The target was a DUF5659 domain-containing protein from Clostridia.

Target sequence: MREYRTKSINIATVLLTQGVKLKRVEGDREKYFVFEDTEDRPKIIQDFINKELKVNINDFLNNQKNLKNLIFS

Starting nanobody binder, numbered sequentially: EVQLAESGGGLVEPGGSLRLSCAASGRISNIQLFGWGRQAPGKQRELVATISDDGDTHYVDSVKGRFTISRDNAKNTVYLQMNSLKPEDTAVYYCNALYGAGRFRFGPSWGQGTQVTVSS

This is the structural model for those sequences.
């Protein structure tokens, strides 16, 4: 199974909001969000960086709150 | 919404064991990830362990080899088996859950968590 790792809370939130599976959180002081990688992931991130990704804003905000709570941030 | 209920804390001597449980209830479709965190007196909360719905686990170094996280998917329940307990493990323990897409709720369980005190 391929994995994709990121320290970016924003990228992790995007992936979570798009339904990409979060497998674990690694690290002590710096947290790495480790996702199950998918063929869609590069396009999802490209669309986000290019300001072309459309998401439900309430879902995004709720998911980011949940990721921060998971790591106690 | 989703409710989390921690239990199993208590007072134990150094070297002892405790098993924590956390049951999730409410409008749950699938829990991707359970986690256990703790907050010791005067310290910030820290993530201790996580377990995915396919059993992938991670532990912080301070508990590795002593704590075991497990889950029962049918009961939406996560467990933390804590062995070889040390005074440094004294904390309030909280569980958390990441579930579904779009309607995630992740936070402390109802109530105050479960207190673990390791003292002679």
């Amino acid at each position: 199974m391929r994995e994709y790792r990121t320290k970016s809370i924003n990228i992790a939130t995007v992936l979570l909001t798009q339904g990409v599976k979060l497998k674990r959180v690694e690290g002590d002081r710096e947290k790495y969000f480790v996702f199950e990688d998918t063929e869609d992931r590069p396009k999802i991130i490209q669309d986000f960086i290019n300001k072309e990704l459309k998401v439900n804003i309430n879902d995004f905000l709720n998911n980011q709150k949940n990721l921060k709570n998971l790591i106690f941030s | 919404e989703v409710q989390l209920a921690e239990s199993g804390g208590g007072l134990v001597e150094p070297g002892g064991s405790l098993r924590l449980s956390c049951a999730a209830s409410g409008r749950i479709s699938n829990i991707q990830l359970f986690g256990w965190g703790r907050q010791a007196p005067g310290k910030q909360r820290e993530l201790v362990a996580t377990i995915s719905d396919d059993g992938d686990t991670h532990y912080v170094d301070s508990v590795k080899g002593r704590f075991t996280i497990s889950r029962d998917n049918a009961k939406n329940t996560v467990y933390l088996q804590m062995n070889s307990l040390k005074p440094e493990d004294t904390a309030v323990y909280y569980c958390n859950a990441l579930y579904g897409a779009g309607r995630f709720r992740f936070g402390p369980s109802w109530g105050q968590g479960t207190q673990v005190t390791v003292s002679s």

Every structure and binding outcome described here was computed, not measured in an experiment.

The first candidate carried p.Thr50Gln in the binder's CDR2, where threonine only grazed target Arg24 and Val25. It was predicted to be neutral, so the starting design remained the current lead. Glutamine packed against Arg24 and hydrogen-bonded to the Val25 backbone, but binder Asp56 lost its salt bridge to Arg24, perhaps offsetting the gain.

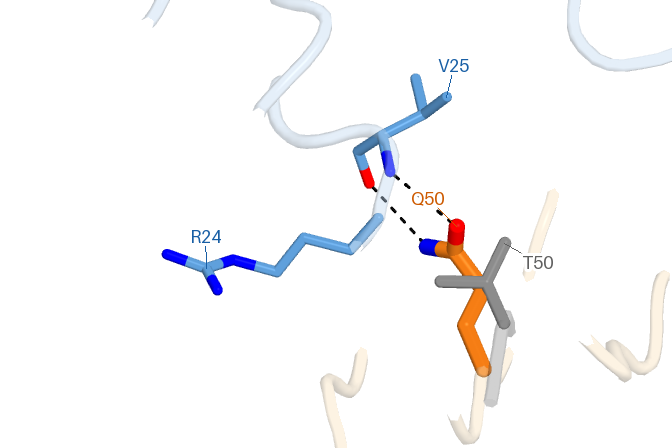
The p.Thr50Gln site, with the old side chain gray, the new one orange, and target Arg24 and Val25 blue. Throughout, dashed lines are the polar contacts of just the one model drawn; some don't hold up in repeat predictions, and the text doesn't count them.

Next, p.Thr50Asp/p.Asp56Tyr replaced that threonine and a CDR2 aspartate that formed salt bridges with target Lys23 and Arg24, near Glu3. The pair was predicted to weaken binding greatly and was dropped. No reliable pose emerged, so contacts could not explain the loss.

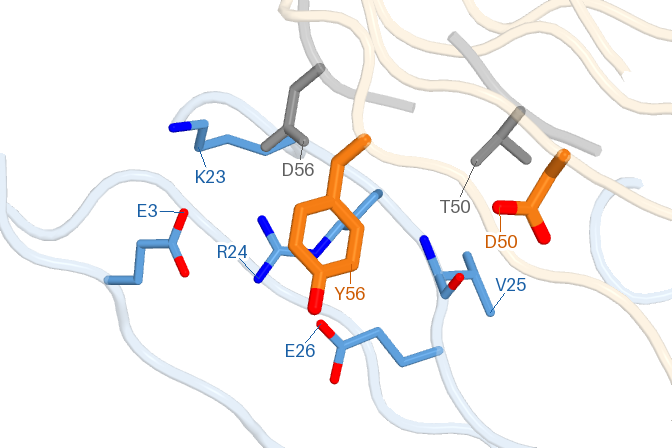
Substitutions p.Thr50Asp/p.Asp56Tyr with target Glu3 and Lys23 through Glu26.

In CDR3, p.Arg105Glu/p.Phe106Thr changed an arginine that brushed target Asn62 and Asn66, and a phenylalanine whose backbone bonded to Asn66. The prediction was neutral, and the lead stood. The binder shifted, with Glu105 making a backbone hydrogen bond to target Asn62 and Thr106 finding no steady partner. Gains and losses elsewhere may have balanced.

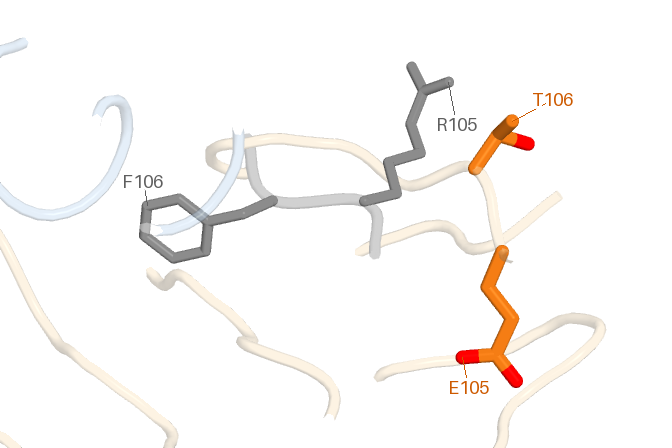
Substitutions p.Arg105Glu/p.Phe106Thr, with the old binder laid onto the new pose.

Candidate p.Asp53Glu/p.Asp56Leu altered two CDR2 aspartates, the first paired with target Lys21 and the second with Lys23 and Arg24. It was predicted to be deleterious and was set aside. Its pose was uncertain, although both candidates that put a bulky, uncharged residue at position 56 had now fared poorly.

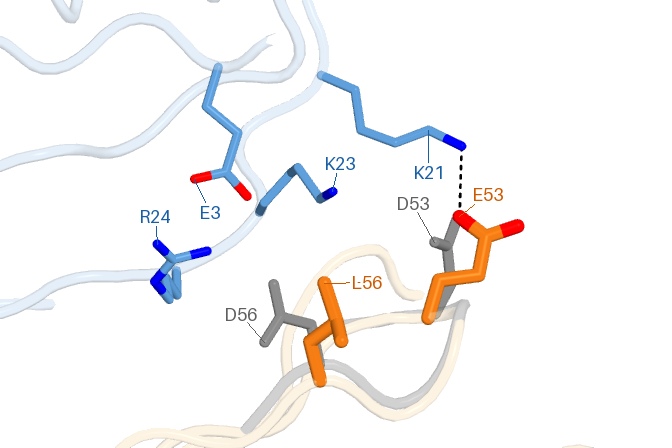
Substitutions p.Asp53Glu/p.Asp56Leu with target Glu3, Lys21, Lys23 and Arg24.

With p.His58Gly/p.Gly100Arg, the binder gave up a CDR2 histidine resting on target Arg24, Val25 and Glu26, and a CDR3 glycine without steady contacts. This was predicted to strengthen binding and became the current lead. Gly58 only skimmed the target and Arg100 found no partner, but binder Thr50 now hydrogen-bonded to the target's Val25 backbone, and framework Leu47 reached target Ile71. Removing histidine may have let its neighbours settle closer, though neither substitution was tested alone.

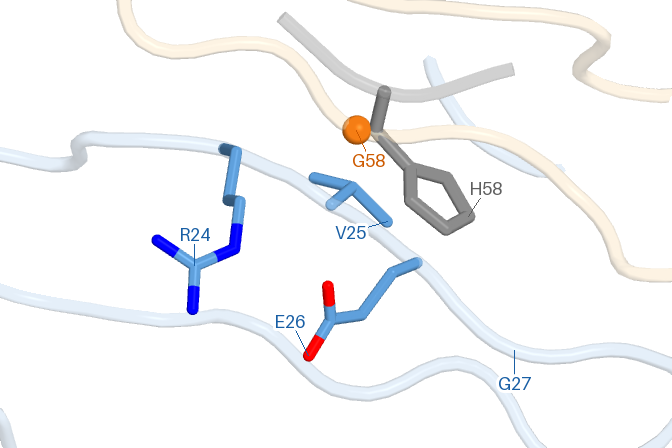
Substitution p.His58Gly beside target Arg24 through Gly27.

Then p.Gly58Tyr/p.Phe104Gly replaced that lightly engaged glycine and a CDR3 phenylalanine that lay against target Thr17 and Gln18 and bonded through its backbone to Asn63. Binding was predicted to diminish, leaving the lead unchanged. Tyr58 packed along target Val25 to Gly27 and hydrogen-bonded to Gly27 and Asp28, while Gly104 kept only the backbone bond. Binder Leu33 and Leu47 lost their packing on target Leu22 and Val25, respectively, suggesting that the new contacts came at the expense of existing ones.

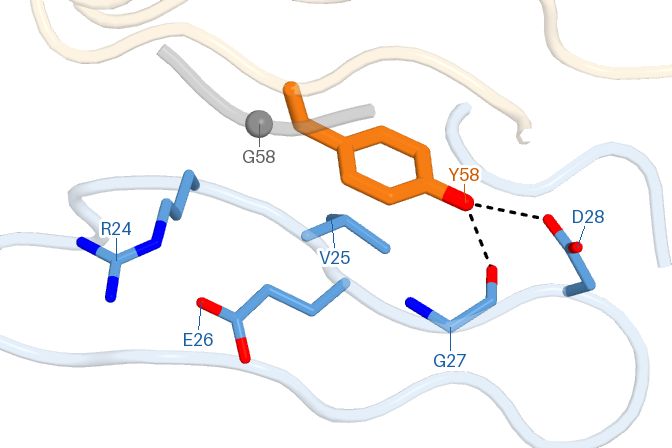
Substitution p.Gly58Tyr beside target Arg24 through Asp28.

Candidate p.Ile28Thr/p.Phe104Ser changed a CDR1 isoleucine with no lasting target contact, plus the same phenylalanine on target Thr17 and Gln18. Predicted to be beneficial, it became the current lead. Ser104 retained the contacts with target Thr17 and Asn63 and added a hydrogen bond to Asp59. A hydroxyl suits a carboxylate partner, and Thr28 stayed unengaged, so serine was the likelier contributor, though this was not isolated.

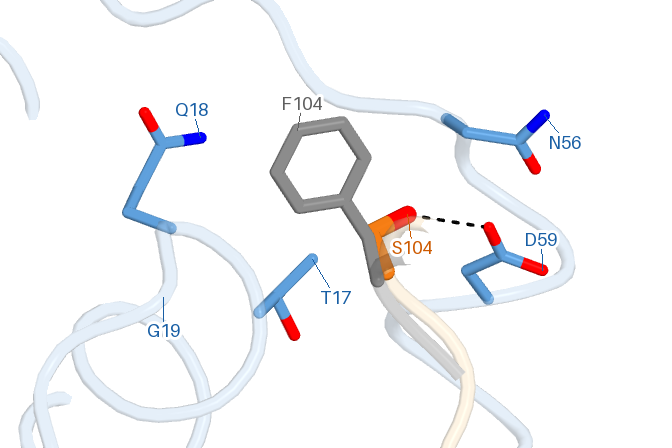
Substitution p.Phe104Ser with target Thr17, Gln18, Gly19, Asn56 and Asp59.

In p.Leu33Trp/p.Phe106Leu, the CDR1 leucine had touched target Leu22, while the CDR3 phenylalanine had packed against target Leu16 and Asn63, with backbone bonds to Asn62, Asn63 and Asn66. The combination was predicted to weaken binding sharply and was discarded. Leu106 preserved those contacts and Trp33 added target Val25 and Leu70, but binder Gln32 lost its hold on target Lys21 and Leu22. The large indole may have displaced its neighbour, or leucine may have filled the phenylalanine's space less well.

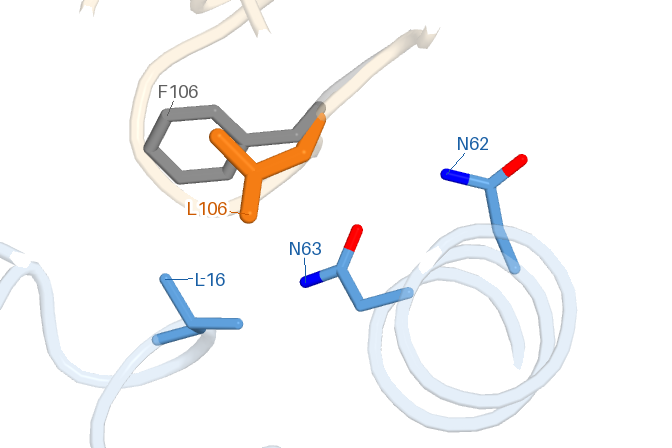
Substitution p.Phe106Leu with target Leu16, Asn62 and Asn63.

The single substitution p.Pro108Leu replaced a CDR3 proline resting on target Asn66. It was predicted to boost binding greatly and was carried forward. Leucine kept that contact and extended to Asn69 and Leu70 on the same target helix, while framework Glu46 gained packing against target Phe72. The longer hydrophobic side chain probably covered surface that proline could not reach.

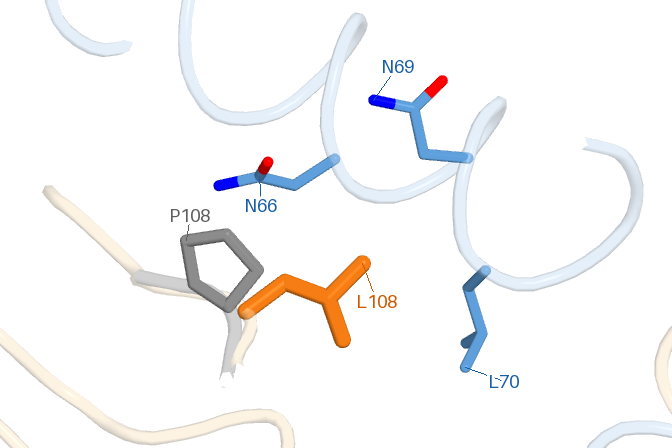
Substitution p.Pro108Leu with target Asn66, Asn69 and Leu70.

Candidate p.Thr50Ile/p.Leu108Ser exchanged that helix-facing leucine and the threonine bonded to the target's Val25 backbone. It was predicted to be strongly deleterious, and the lead was retained. Ile50 packed against target Arg24, Val25 and Leu70 but had no hydroxyl for the bond. Ser108 hydrogen-bonded to target Asn66 without reaching Asn69 or Leu70, and framework Arg45 lost its bonds to target Ser73. Either substitution could have been costly.

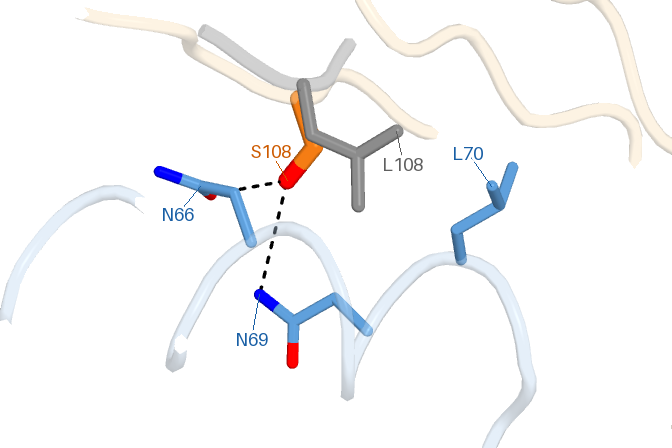
Substitution p.Leu108Ser with target Asn66, Asn69 and Leu70.

Next came p.Gly107Ala, at a CDR3 glycine in faint contact with target Asn66. Binding was predicted to stay about the same, and glycine was kept. Alanine made equally faint contact, so its methyl group apparently found little to pack against.

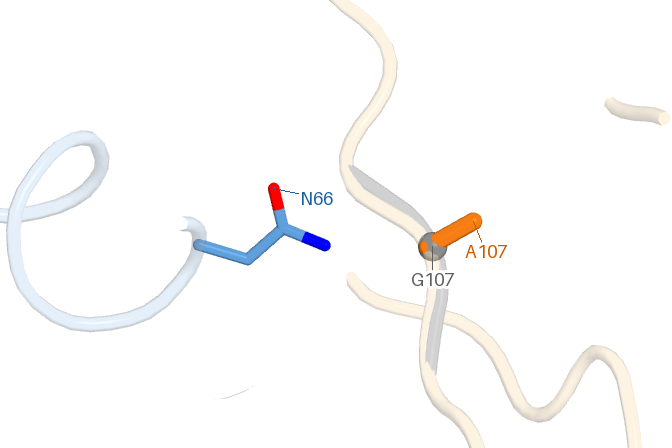
Substitution p.Gly107Ala beside target Asn66.

In CDR2, p.Ser52Asp/p.Tyr59Lys replaced a serine against target Lys23 and a tyrosine sharing a backbone hydrogen bond with target Gly27. The pair was predicted to be neutral and was not adopted. Asp52 formed salt bridges with target Lys21 and Lys23, whereas Lys59 lost the backbone bond. These effects may have cancelled, or both may have been small.

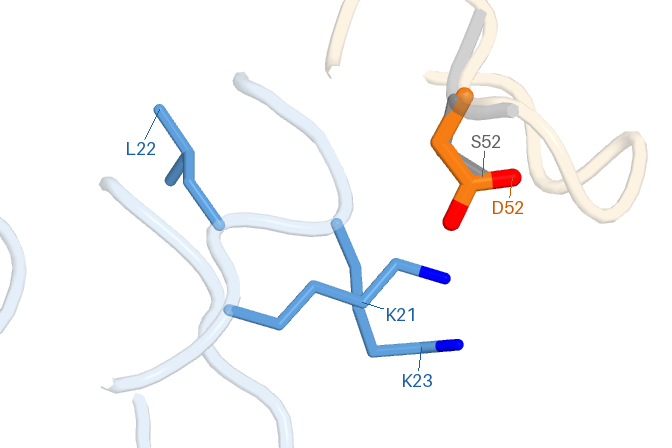
Substitution p.Ser52Asp with target Lys21, Leu22 and Lys23.

Candidate p.Asp56Asn removed the charge that paired with target Lys23 and Arg24 but also lay near acidic Glu3. With a neutral prediction, the current lead stayed. Asparagine still packed against Lys23 and hydrogen-bonded to Arg24. Relief of the repulsion from Glu3 may have compensated for the lost salt bridges.

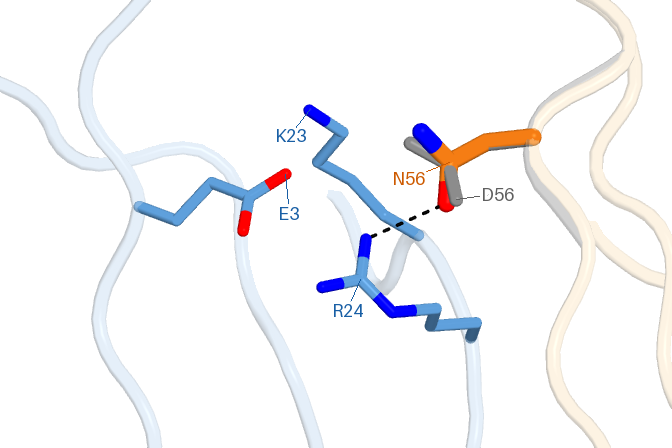
Substitution p.Asp56Asn with target Glu3, Lys23 and Arg24.

Two glycines changed in p.Gly58Leu/p.Gly107Tyr, the first having grazed target Arg24 and Val25 and the second Asn66. Binding was predicted to diminish greatly, so both glycines remained. Leu58 packed along target Arg24 to Glu26, while Tyr107 made little contact. Binder Leu33 lost target Leu22, and binder Arg45 lost its bonds to target Ser73. Bulk at position 58 may have disturbed the binder's seating, though tyrosine could also have strained CDR3.

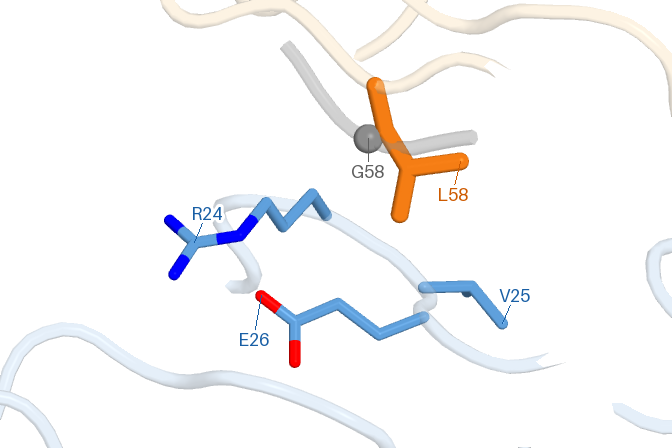
Substitution p.Gly58Leu with target Arg24, Val25 and Glu26.

On its own, p.Asp53Glu lengthened the CDR2 side chain paired with target Lys21. It was predicted to be neutral and was not kept. The salt bridge survived, presumably because flexible lysine could accommodate either length. This pointed to p.Asp56Leu as the likelier cause of their earlier joint loss, although the lead had since changed.

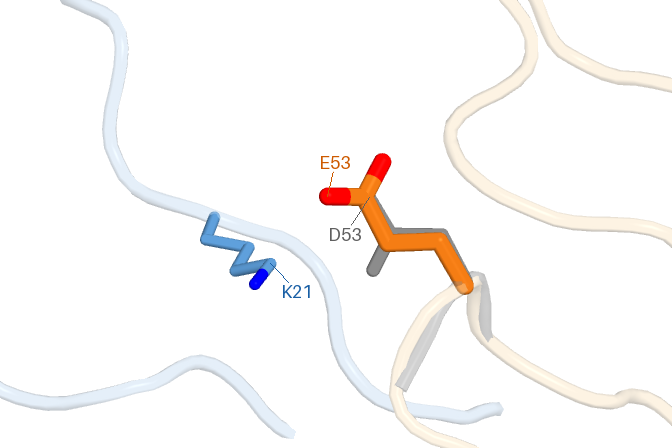
Substitution p.Asp53Glu beside target Lys21.

Candidate p.Ser52Asn/p.Thr57Ala altered the serine against target Lys23 and a CDR2 threonine that brushed target Arg24. It was predicted to leave binding essentially unchanged, and the lead held. Asn52 hydrogen-bonded to the target backbone at Leu22 and Lys23, while Ala57 remained peripheral. Binder Gln32 and Leu33 lost their contacts with that stretch, suggesting an even trade.

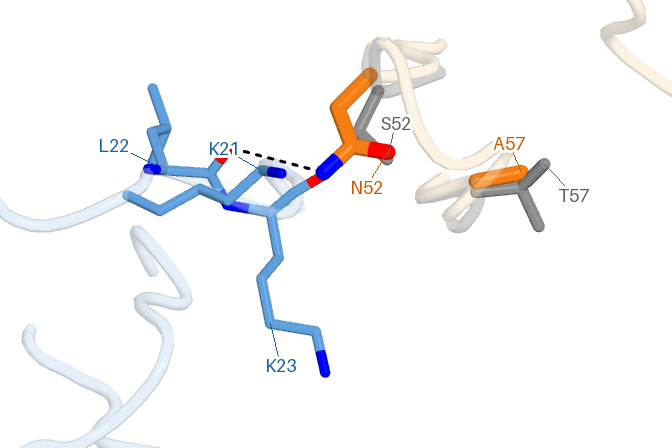
Substitutions p.Ser52Asn/p.Thr57Ala with target Lys21, Leu22 and Lys23.

With p.Leu108Thr, the leucine spanning target Asn66, Asn69 and Leu70 was changed alone. This was predicted to weaken binding severely and was rejected. Like serine, threonine hydrogen-bonded to Asn66 but missed the other two, and framework contacts with target Leu70, Phe72 and Ser73 were reduced. Added polar bonds apparently could not replace leucine's hydrophobic reach.

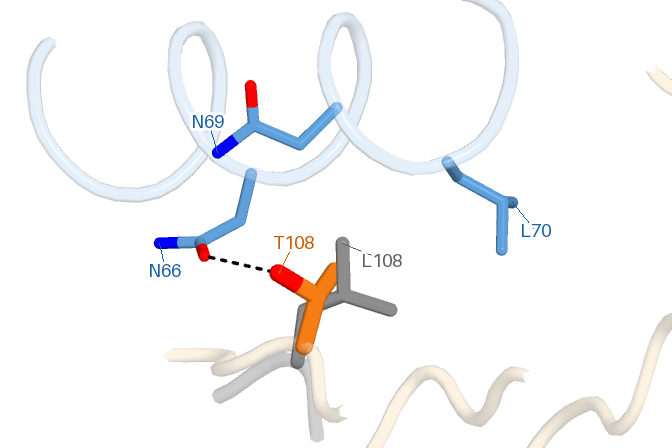
Substitution p.Leu108Thr with target Asn66, Asn69 and Leu70.

Candidate p.Ser52Asp changed only the CDR2 serine lying against target Lys23. The predicted effect was neutral, and serine stayed. Aspartate kept that packing and added a salt bridge to target Lys21, which probably offered little because binder Asp53 and Asp54 already paired with that lysine.

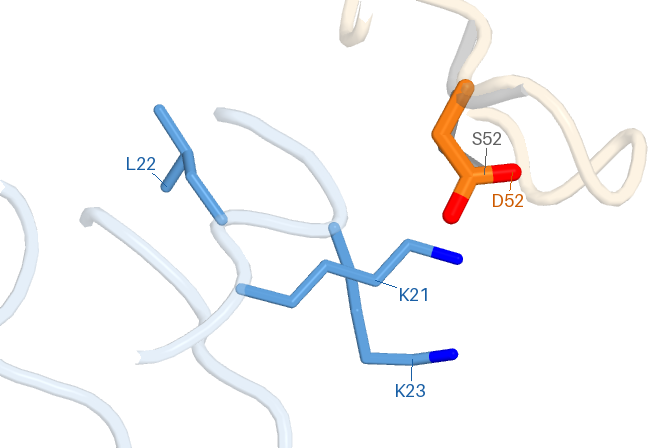
Substitution p.Ser52Asp beside target Lys21, Leu22 and Lys23.

The best design overall carried p.Ile28Thr/p.His58Gly/p.Gly100Arg/p.Phe104Ser/p.Pro108Leu. Its interface was confidently modelled, and together the substitutions were predicted to strengthen binding greatly over the start.

Final sequence: EVQLAESGGGLVEPGGSLRLSCAASGRTSNIQLFGWGRQAPGKQRELVATISDDGDTGYVDSVKGRFTISRDNAKNTVYLQMNSLKPEDTAVYYCNALYRAGRSRFGLSWGQGTQVTVSS

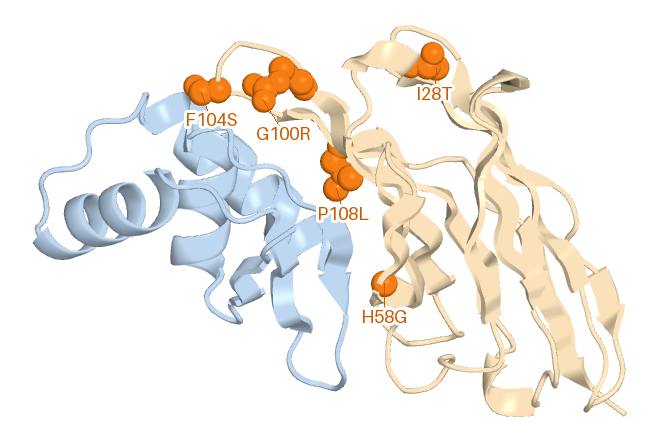
The final complex, with the target pale blue, the binder pale orange and the changed side chains as orange spheres.

The predictions most clearly favored leucine at binder position 108, reaching along the target helix to Asn69 and Leu70. Elsewhere in CDR3, the favored design placed a small hydroxyl-bearing residue at 104 beside target Asp59 and kept Phe106 against target Leu16 and Asn63. In CDR2, it had glycine at 58, a hydroxyl at 50 for the target's Val25 backbone, acidic residues at 53 and 54 for target Lys21, and a compact polar residue at 56, where aspartate and asparagine served about equally. Binder Gln32 and Leu33 held the target around Leu22, while framework residues 44 to 47 held its C-terminal end.

The predictions argued against short polar residues at 108 and found no advantage in extra negative charge at 52. Less certainly, because the evidence came from paired substitutions, they disfavored bulk at 56 or 58 and the combination of Trp33 with Leu106. New contacts tended not to improve predicted binding when they came with the loss of established ones.